# Designing a minibinder for ribosomal protein bL21

The target is large ribosomal subunit protein bL21: MFAVIEANGKQIRVQEGDVLRLDRVTGGADQEVVFDRVLFAHDGNDFLAGSPLVQNATVTARILRQAKGRKVMVFHYKPKKRIRKRYGHRQPVTELRIEKIALS

The starting design was an 88-residue minibinder: GQIRIRPPELEIKKLGDKRARIRVKAKVYDDNGNLLNEVRLKINVEYEDELDEEDLLFITFMLLLKNMKSDEPKEINLTKEEVKKILQ

Modelled complex:
């Protein structure tokens, strides 16, 4: 099961248990965040594509911490992303764990 | 609205030497349950890092999306660079 969400103008493939680092998500540590802009999903059986959004689909995450840095990591049981780093620039980032993908 | 692709008929064969072949037949529906198309793809995949089942399903899904309006069978060859781009 996976979903592709749109967050901060980016399209991100997520699975339950992934740890993400995203720019500027408002909230405190341990606060639940719901992403309701789901562009594509696989529910274990069917493939769903939004036109533009998959209906009745949400991704629930929990804020782990608010941090500074530009590392963008999608952590799941297989590493798939490169980390980019620039001199002298630090952006507020939010680290979240994906807790639930709901597709109905 | 949304597009629903019913469980595709999938055959995945790892050919050794970091190559795999995916044959897929999928029915594409609108959100009223009307059949829009049947898509048949043969995907030849070269990869550098081992791919698990979820990677292969994701590759298949992305290609189905790009070709969901095709009314003829298609063969698609993916280099390891293209595979990495899809999976990033």
């Amino acid at each position: 099961m996976f979903a592709v969400i749109e967050a901060n103008g980016k399209q991100i493939r997520v699975q339950e248990g992934d740890v993400l680092r995203l720019d500027r998500v408002t909230g405190g540590a341990d606060q639940e965040v719901v992403f309701d802009r789901v562009l594509f999903a696989h529910d274990g059986n069917d493939f769903l594509a939004g036109s533009p959004l998959v209906q009745n689909a949400t991704v629930t995450a929990r804020i782990l911490r608010q941090a500074k840095g530009r590392k963008v990591m999608v952590f799941h049981y297989k590493p798939k992303k490169r980390i980019r780093k620039r001199y002298g620039h630090r952006q507020p980032v939010t680290e979240l764990r994906i807790e639930k993908i709901a597709l109905s | 609205g949304q597009i629903r692709i019913r469980p595709p008929e999938l055959e995945i064969k790892k050919l050794g030497d970091k190559r795999a072949r995916i044959r897929v037949k999928a029915k594409v529906y609108d959100d009223n349950g009307n059949l829009l198309n049947e898509v048949r793809l043969k995907i030849n995949v070269e990869y550098e890092d081992e791919l698990d089942e979820e990677d292969l399903l994701f590759i298949t899904f992305m290609l189905l999306l790009k070709n969901m309006k095709s009314d003829e069978p298609k063969e698609i060859n993916l280099t390891k660079e293209e595979v990495k781009k899809i999976l990033q």

All structures and binding effects described here were computed, and none was measured.

## Round 1

The first variant substituted F to A at position 58 and F to Y at position 61, and the modelled interface deteriorated. In the starting design, these first-helix rings rested on the target's strands: F58 on F2, V4 and R13, and F61 on F2, F40 and F47. The variant could not be placed reliably. Alanine removes a ring and tyrosine adds a polar hydroxyl, so either might have disturbed this largely hydrophobic patch.

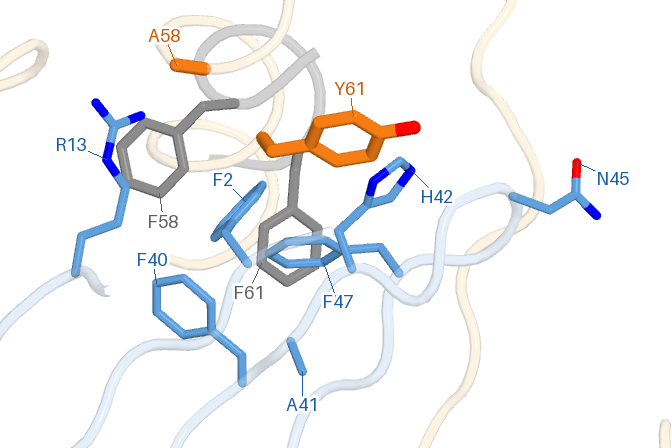
The F to A substitution at position 58 and F to Y at 61 near target F2, R13, F40 and F47, with old side chains gray, new ones orange and target residues blue. Dashes in these pictures mark polar contacts in a single prediction; the description keeps to bonds found in a majority of the models.

## Round 2

With R to H at position 4 and L to R at position 87, the design ranked worse. R4, on the binder's first strand, had formed a salt bridge with target D46 and lain against L48, while second-helix L87 only grazed target R13. No dependable binding arrangement emerged. Histidine, shorter and mostly neutral, would probably struggle to replace that bridge.

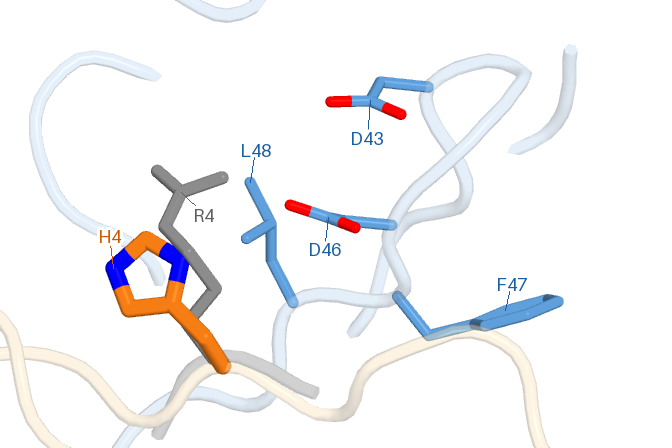
R to H at position 4, beside target D43, D46 and L48.

## Round 3

Predicted binding was essentially unchanged by I to L at position 3 and D to E at position 52. Position 3 kept its main-chain hydrogen bond to target A49, which needs no particular side chain, and loop position 52 stayed off the interface. The starting design remained the current lead.

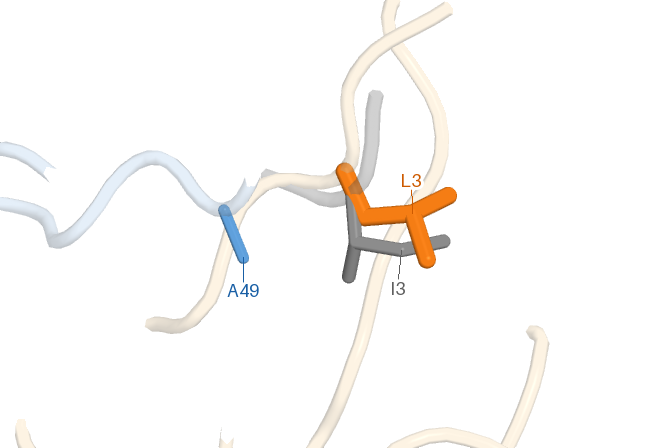
I to L at position 3, next to target A49.

## Round 4

Substituting R to L at position 6 and D to E at position 55 reduced predicted binding. Binder R6 had only brushed target D46, but D55, on the first helix, had a salt bridge to target R13. The variant's placement was uncertain. Glutamate keeps the charge, so its extra length may have mattered, as may the loss of R6.

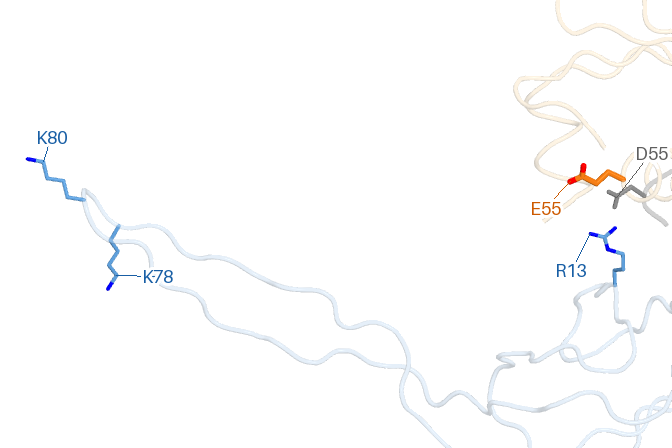
D to E at position 55, with target R13, K78 and K80.

## Round 5

Next came K to T at position 18 and E to P at position 50. The modelled interface improved greatly, and this became the current lead. Neither loop position touched the target steadily, before or after. Elsewhere, binder R6 settled against target D46, P7 replaced P8 against target F47, and E54 gained a hydrogen bond to the backbone of target M1. Proline may have stiffened the approach to the first helix, though the two substitutions were not separated.

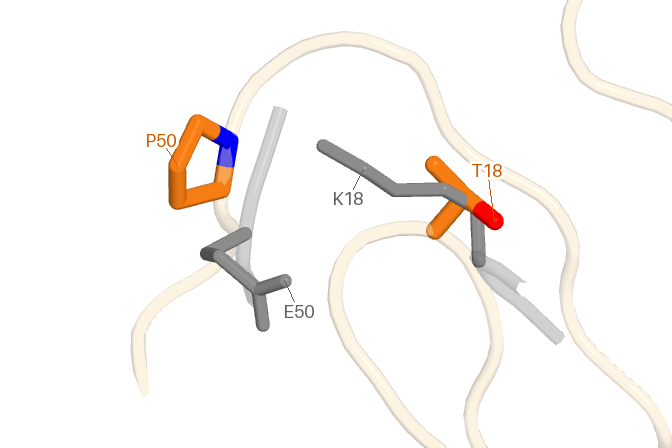
K to T at position 18 and E to P at 50, with no target residue close enough to draw.

## Round 6

The pairing of D to E at position 49 and D to G at position 71 ranked far worse than the current lead. These loop positions also lay off the interface, yet the contacts just gained by binder R6, P7 and E54 disappeared. An indirect effect on the binder's shape is plausible, but the contacts do not reveal the cause.

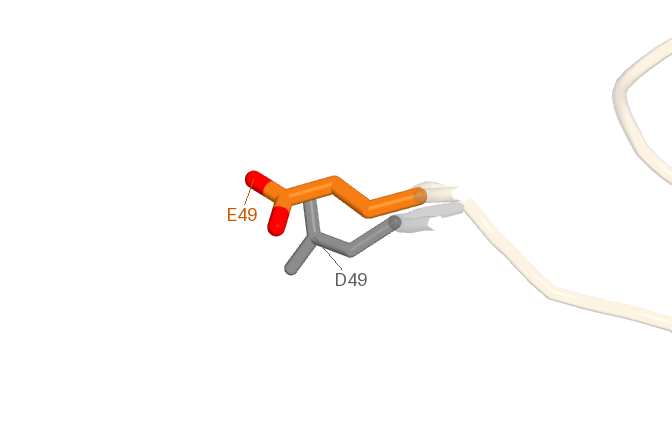
D to E at position 49, with the old binder laid onto the new pose and no target residue close enough to draw.

## Round 7

After I to A at position 5 and E to K at position 54, predicted binding was sharply reduced. Binder A5 retained the main-chain bond and side-chain contact with target F47. K54 reached target F2 and hydrogen-bonded to Q15, but lost E54's bonds to M1 and R13. Reversing the charge near the target's amino terminus and R13 may have been costly.

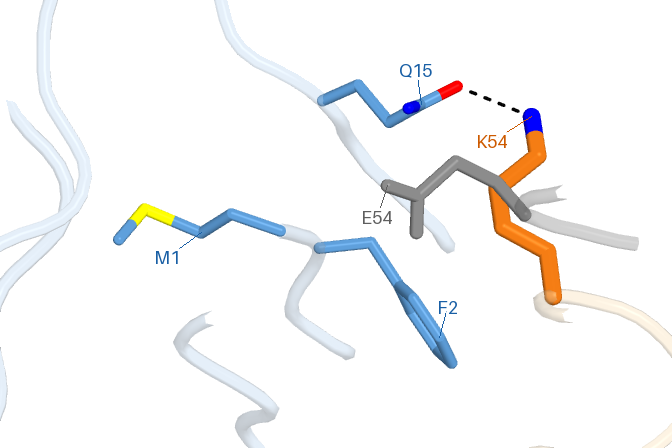
E to K at position 54, among target M1, F2 and Q15.

## Round 8

The modelled interface deteriorated badly with N to I at position 44 and M to S at position 68. Neither binder N44, on the fourth strand, nor M68, in a loop, had held a steady target contact. The variant had no reliable placement, which the earlier contacts do not explain.

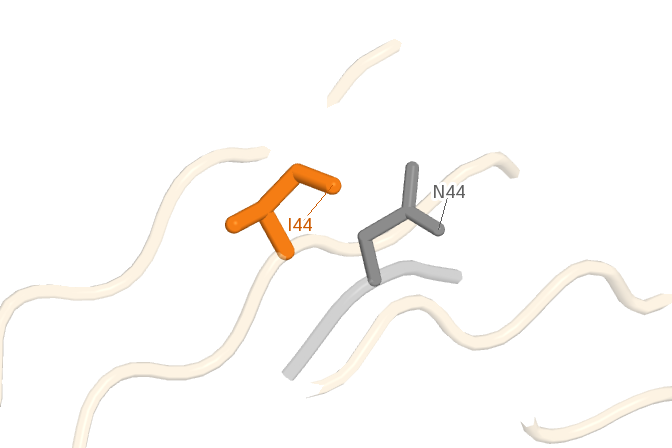
N to I at position 44, with no target residue near enough to show.

## Round 9

A variant carrying G to E at position 1 and L to F at position 87 ranked far worse. G1 had tied the start of the binder's first strand to target S51 through a main-chain hydrogen bond, and L87 had only skimmed target R13. The new complex could not be modelled with confidence. Glutamate may have crowded the end of the strand pairing.

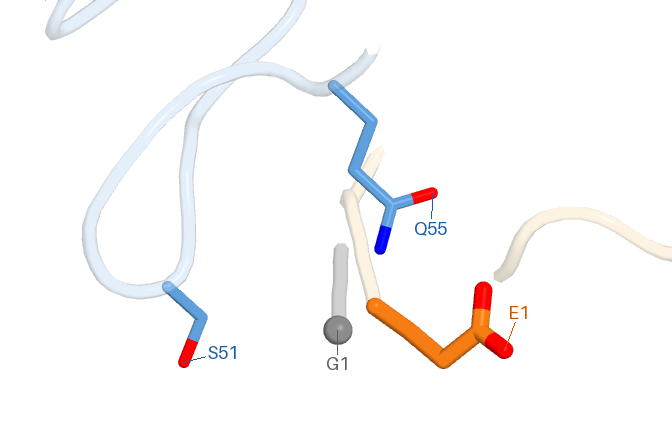
G to E at position 1, near target S51 and Q55.

## Round 10

Substituting G to N at position 1 and Q to I at position 2 greatly reduced predicted binding. N1 kept the bond to target S51. I2 nestled against target L48, V54 and Q55, but its nonpolar side chain could not make Q2's hydrogen bond to the Q55 backbone. Binder R4 also lost the current lead's salt bridge to target D43. The added hydrophobic contact apparently did not compensate.

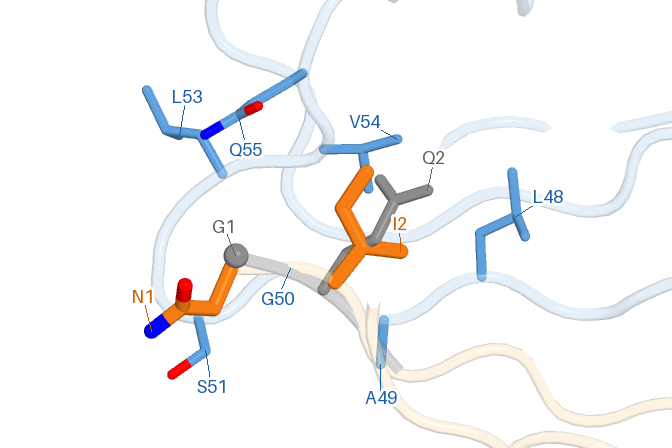
G to N at position 1 and Q to I at 2, with target L48, S51, V54 and Q55.

## Round 11

With D to P at position 55 and F to N at position 58, the modelled interface deteriorated severely. No convincing pose was found. The variant gave up both the acid that paired with target R13 and the ring that covered F2 and R13. Proline can also distort a helix, so several causes are possible.

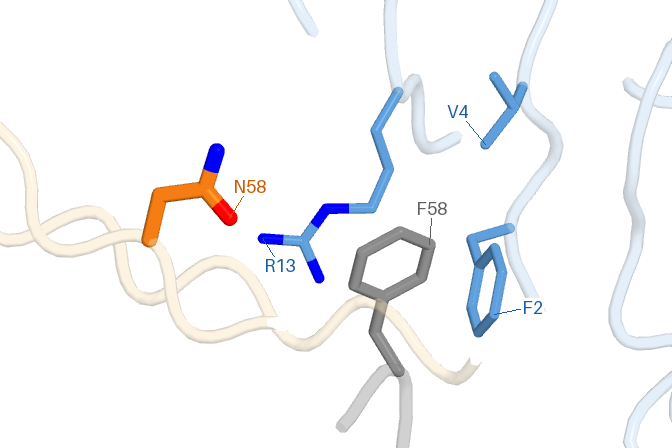
F to N at position 58, with the variant laid onto the earlier design's pose beside target F2, V4 and R13.

## Round 12

The design ranked worse with P to Q at position 7 and L to F at position 65. In the loop after the first strand, Q7 traded proline's contact with target F47 for backbone hydrogen bonds involving N45 and D46. Helix residue F65 touched target F40 and A49, as leucine had. Binder E54 lost its bonds to target M1 and R13, suggesting that gains in one region came at another's expense.

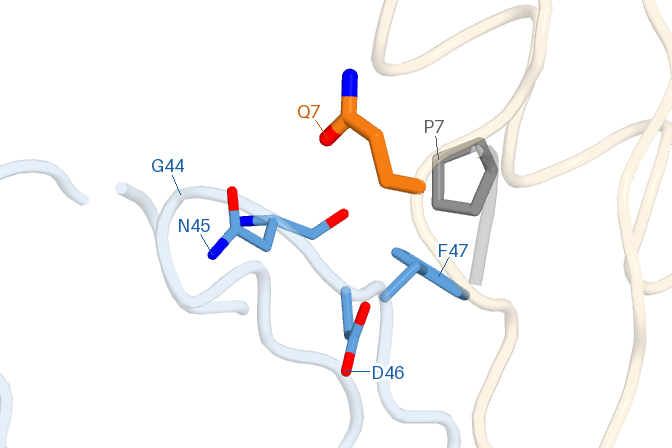
P to Q at position 7, alongside target N45, D46 and F47.

## Round 13

Substituting F to Y at position 58 and L to F at position 87 left predicted binding about the same, and the current lead stayed. Y58 covered target F2 and R13 as phenylalanine had, consistent with this site accepting either ring. F87 made fuller contact with target R13 without evident benefit. Its tolerance here points toward the position 1 substitution as the likelier problem in round 9.

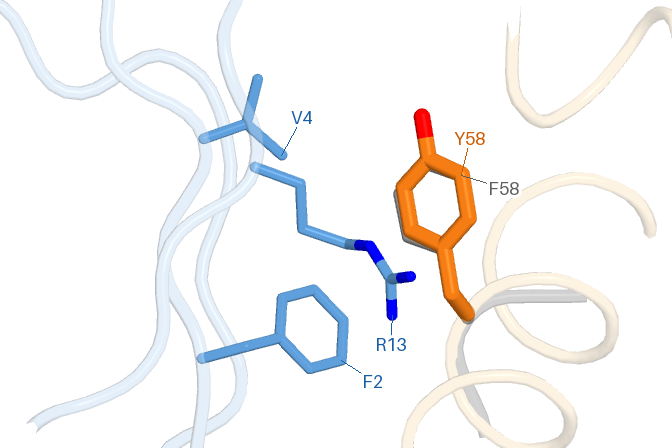
F to Y at position 58, facing target F2, V4 and R13.

## Round 14

Predicted binding was heavily reduced by E to M at position 54 and F to L at position 61. Binder E54 had bonded to target M1 and R13, while F61 spanned target F2, F40, F47, L48 and A49. The variant's position on the target was unresolved. Methionine cannot reproduce a carboxylate's hydrogen bonds, and the smaller leucine's share of the loss is unknown.

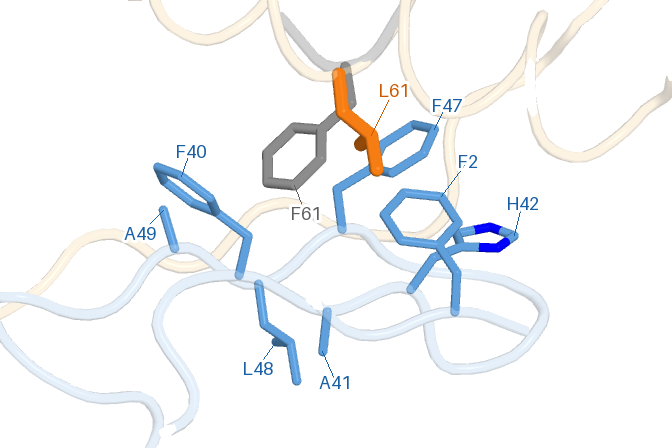
F to L at position 61, with the variant laid onto the earlier design's pose near target F2, F40 and F47.

## Round 15

The modelled interface deteriorated with P to R at position 7 and L to M at position 57. Like glutamine, R7 left target F47 and made backbone bonds involving N45 and D46. Helix residue M57 kept contact with target F47 and added H42. However, binder R4 lost its bridge to target D43, and E54 its bond to R13, which may have outweighed the gains.

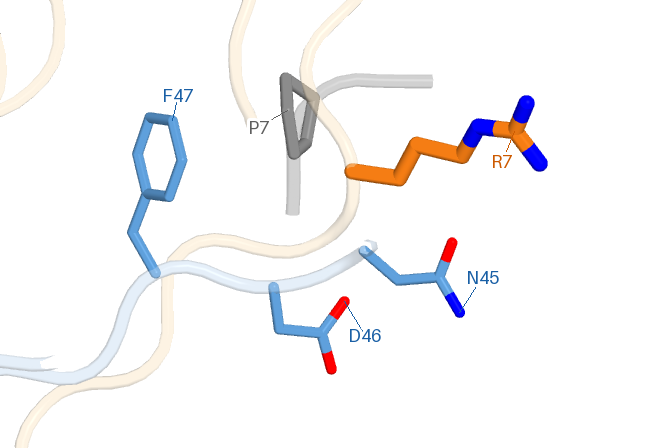
P to R at position 7, by target N45, D46 and F47.

## Round 16

Combining I to F at position 3 with L to I at position 57 gave a design that ranked far worse. F3 kept its backbone bond to target A49 and also touched S51. I57 lost leucine's contact with target F47, while binder R4, I5 and R6 loosened against target D46 and F47. Either the bulky ring or isoleucine's branching near the helix backbone could have shifted the fit.

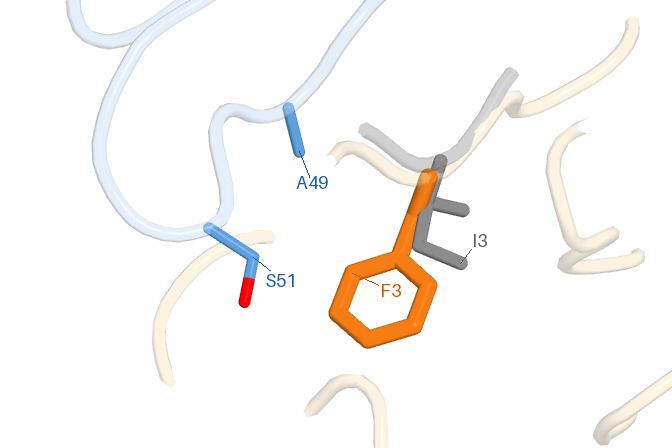
I to F at position 3, with target A49 and S51.

## Round 17

For R to Y at position 4 with D to E at position 55, predicted binding was much reduced. No trustworthy pose remained. Uncharged tyrosine cannot form R4's salt bridges with target D43 and D46, and glutamate may have altered the pairing with target R13. Both positions had featured in earlier setbacks, so the blame is hard to divide.

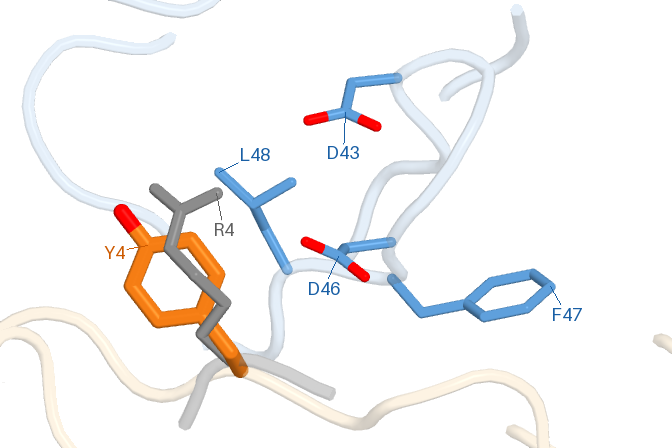
R to Y at position 4, near target D43, D46 and L48.

## Round 18

The modelled interface deteriorated markedly after I to M at position 3 and R to K at position 4. M3 preserved the backbone bond to target A49. K4 still lay against target D46 and L48, but bridged to neither D43 nor D46. Positive charge alone seemed insufficient, perhaps because arginine's broad guanidinium group engages neighboring acids more readily.

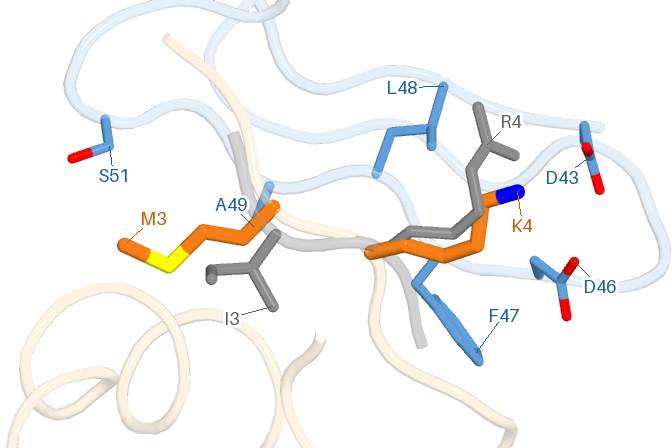
I to M at position 3 and R to K at 4, with target D43, D46, L48 and A49.

## Round 19

With F to G at position 61 and E to N at position 75, the design ranked better and became the current lead. G61 only skimmed target F40 and F47, and position 75, on the fifth strand, stayed off the interface. Binder F58 now reached target V4 and F40, and M62 also met F40, although I5 lost its side-chain contact with F47. Removing the ring may have let the helix settle differently, but N75 could also have contributed. F61 was evidently dispensable, so the companion substitutions may explain rounds 1 and 14.

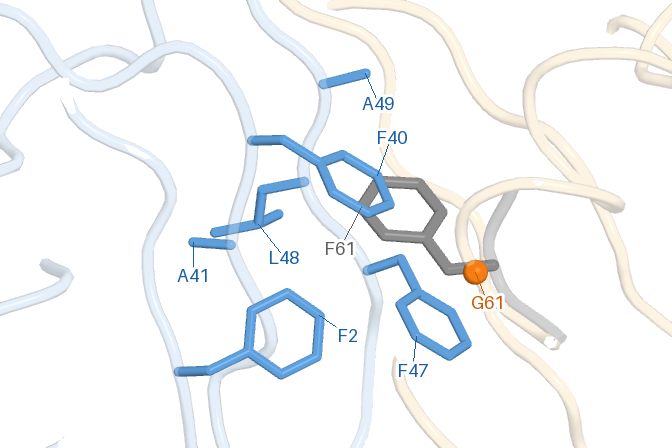
F to G at position 61, opposite target F2, F40 and F47.

## The resulting design

The best design came from round 19. It carried K to T at position 18, E to P at 50, F to G at 61 and E to N at 75. It ranked far better than the start, with a confidently predicted interface.

Its sequence was: GQIRIRPPELEIKKLGDTRARIRVKAKVYDDNGNLLNEVRLKINVEYEDPLDEEDLLFITGMLLLKNMKSDEPKNINLTKEEVKKILQ

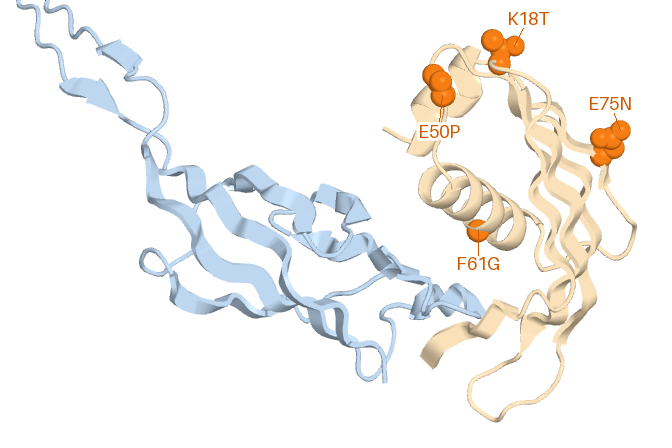
The whole final complex, with the target pale blue, the binder pale orange and side chains that differ from the start as orange spheres.

## What bL21 wants from a binder

Substitutions always came in pairs, so individual preferences are inferences. The predictions favor a binder strand whose positions 1, 3 and 5 pair through the backbone with target S51, A49 and F47. Along it, they favor G1, a Q2 that bonds to target Q55, and isoleucine or leucine at position 3. Arginine suits positions 4 and 6, with R4 bridging target D43 and D46, and R6 also pairing with D46. P7 then rests on target F47.

On the binder's helix, the predictions favor E54 toward target M1, D55 toward target R13, and phenylalanine or tyrosine at position 58 over target F2 and R13. Hydrophobic L57, M62, L64 and L65 cover the patch around target F40 and F47, while position 61 can be as small as glycine.

The predictions argue against replacing R4 or D55, even with the same charge, and against removing the acid at 54 or the ring at 58. They also discourage adding bulk merely to gain contacts, or assuming that loops away from the interface are free to change.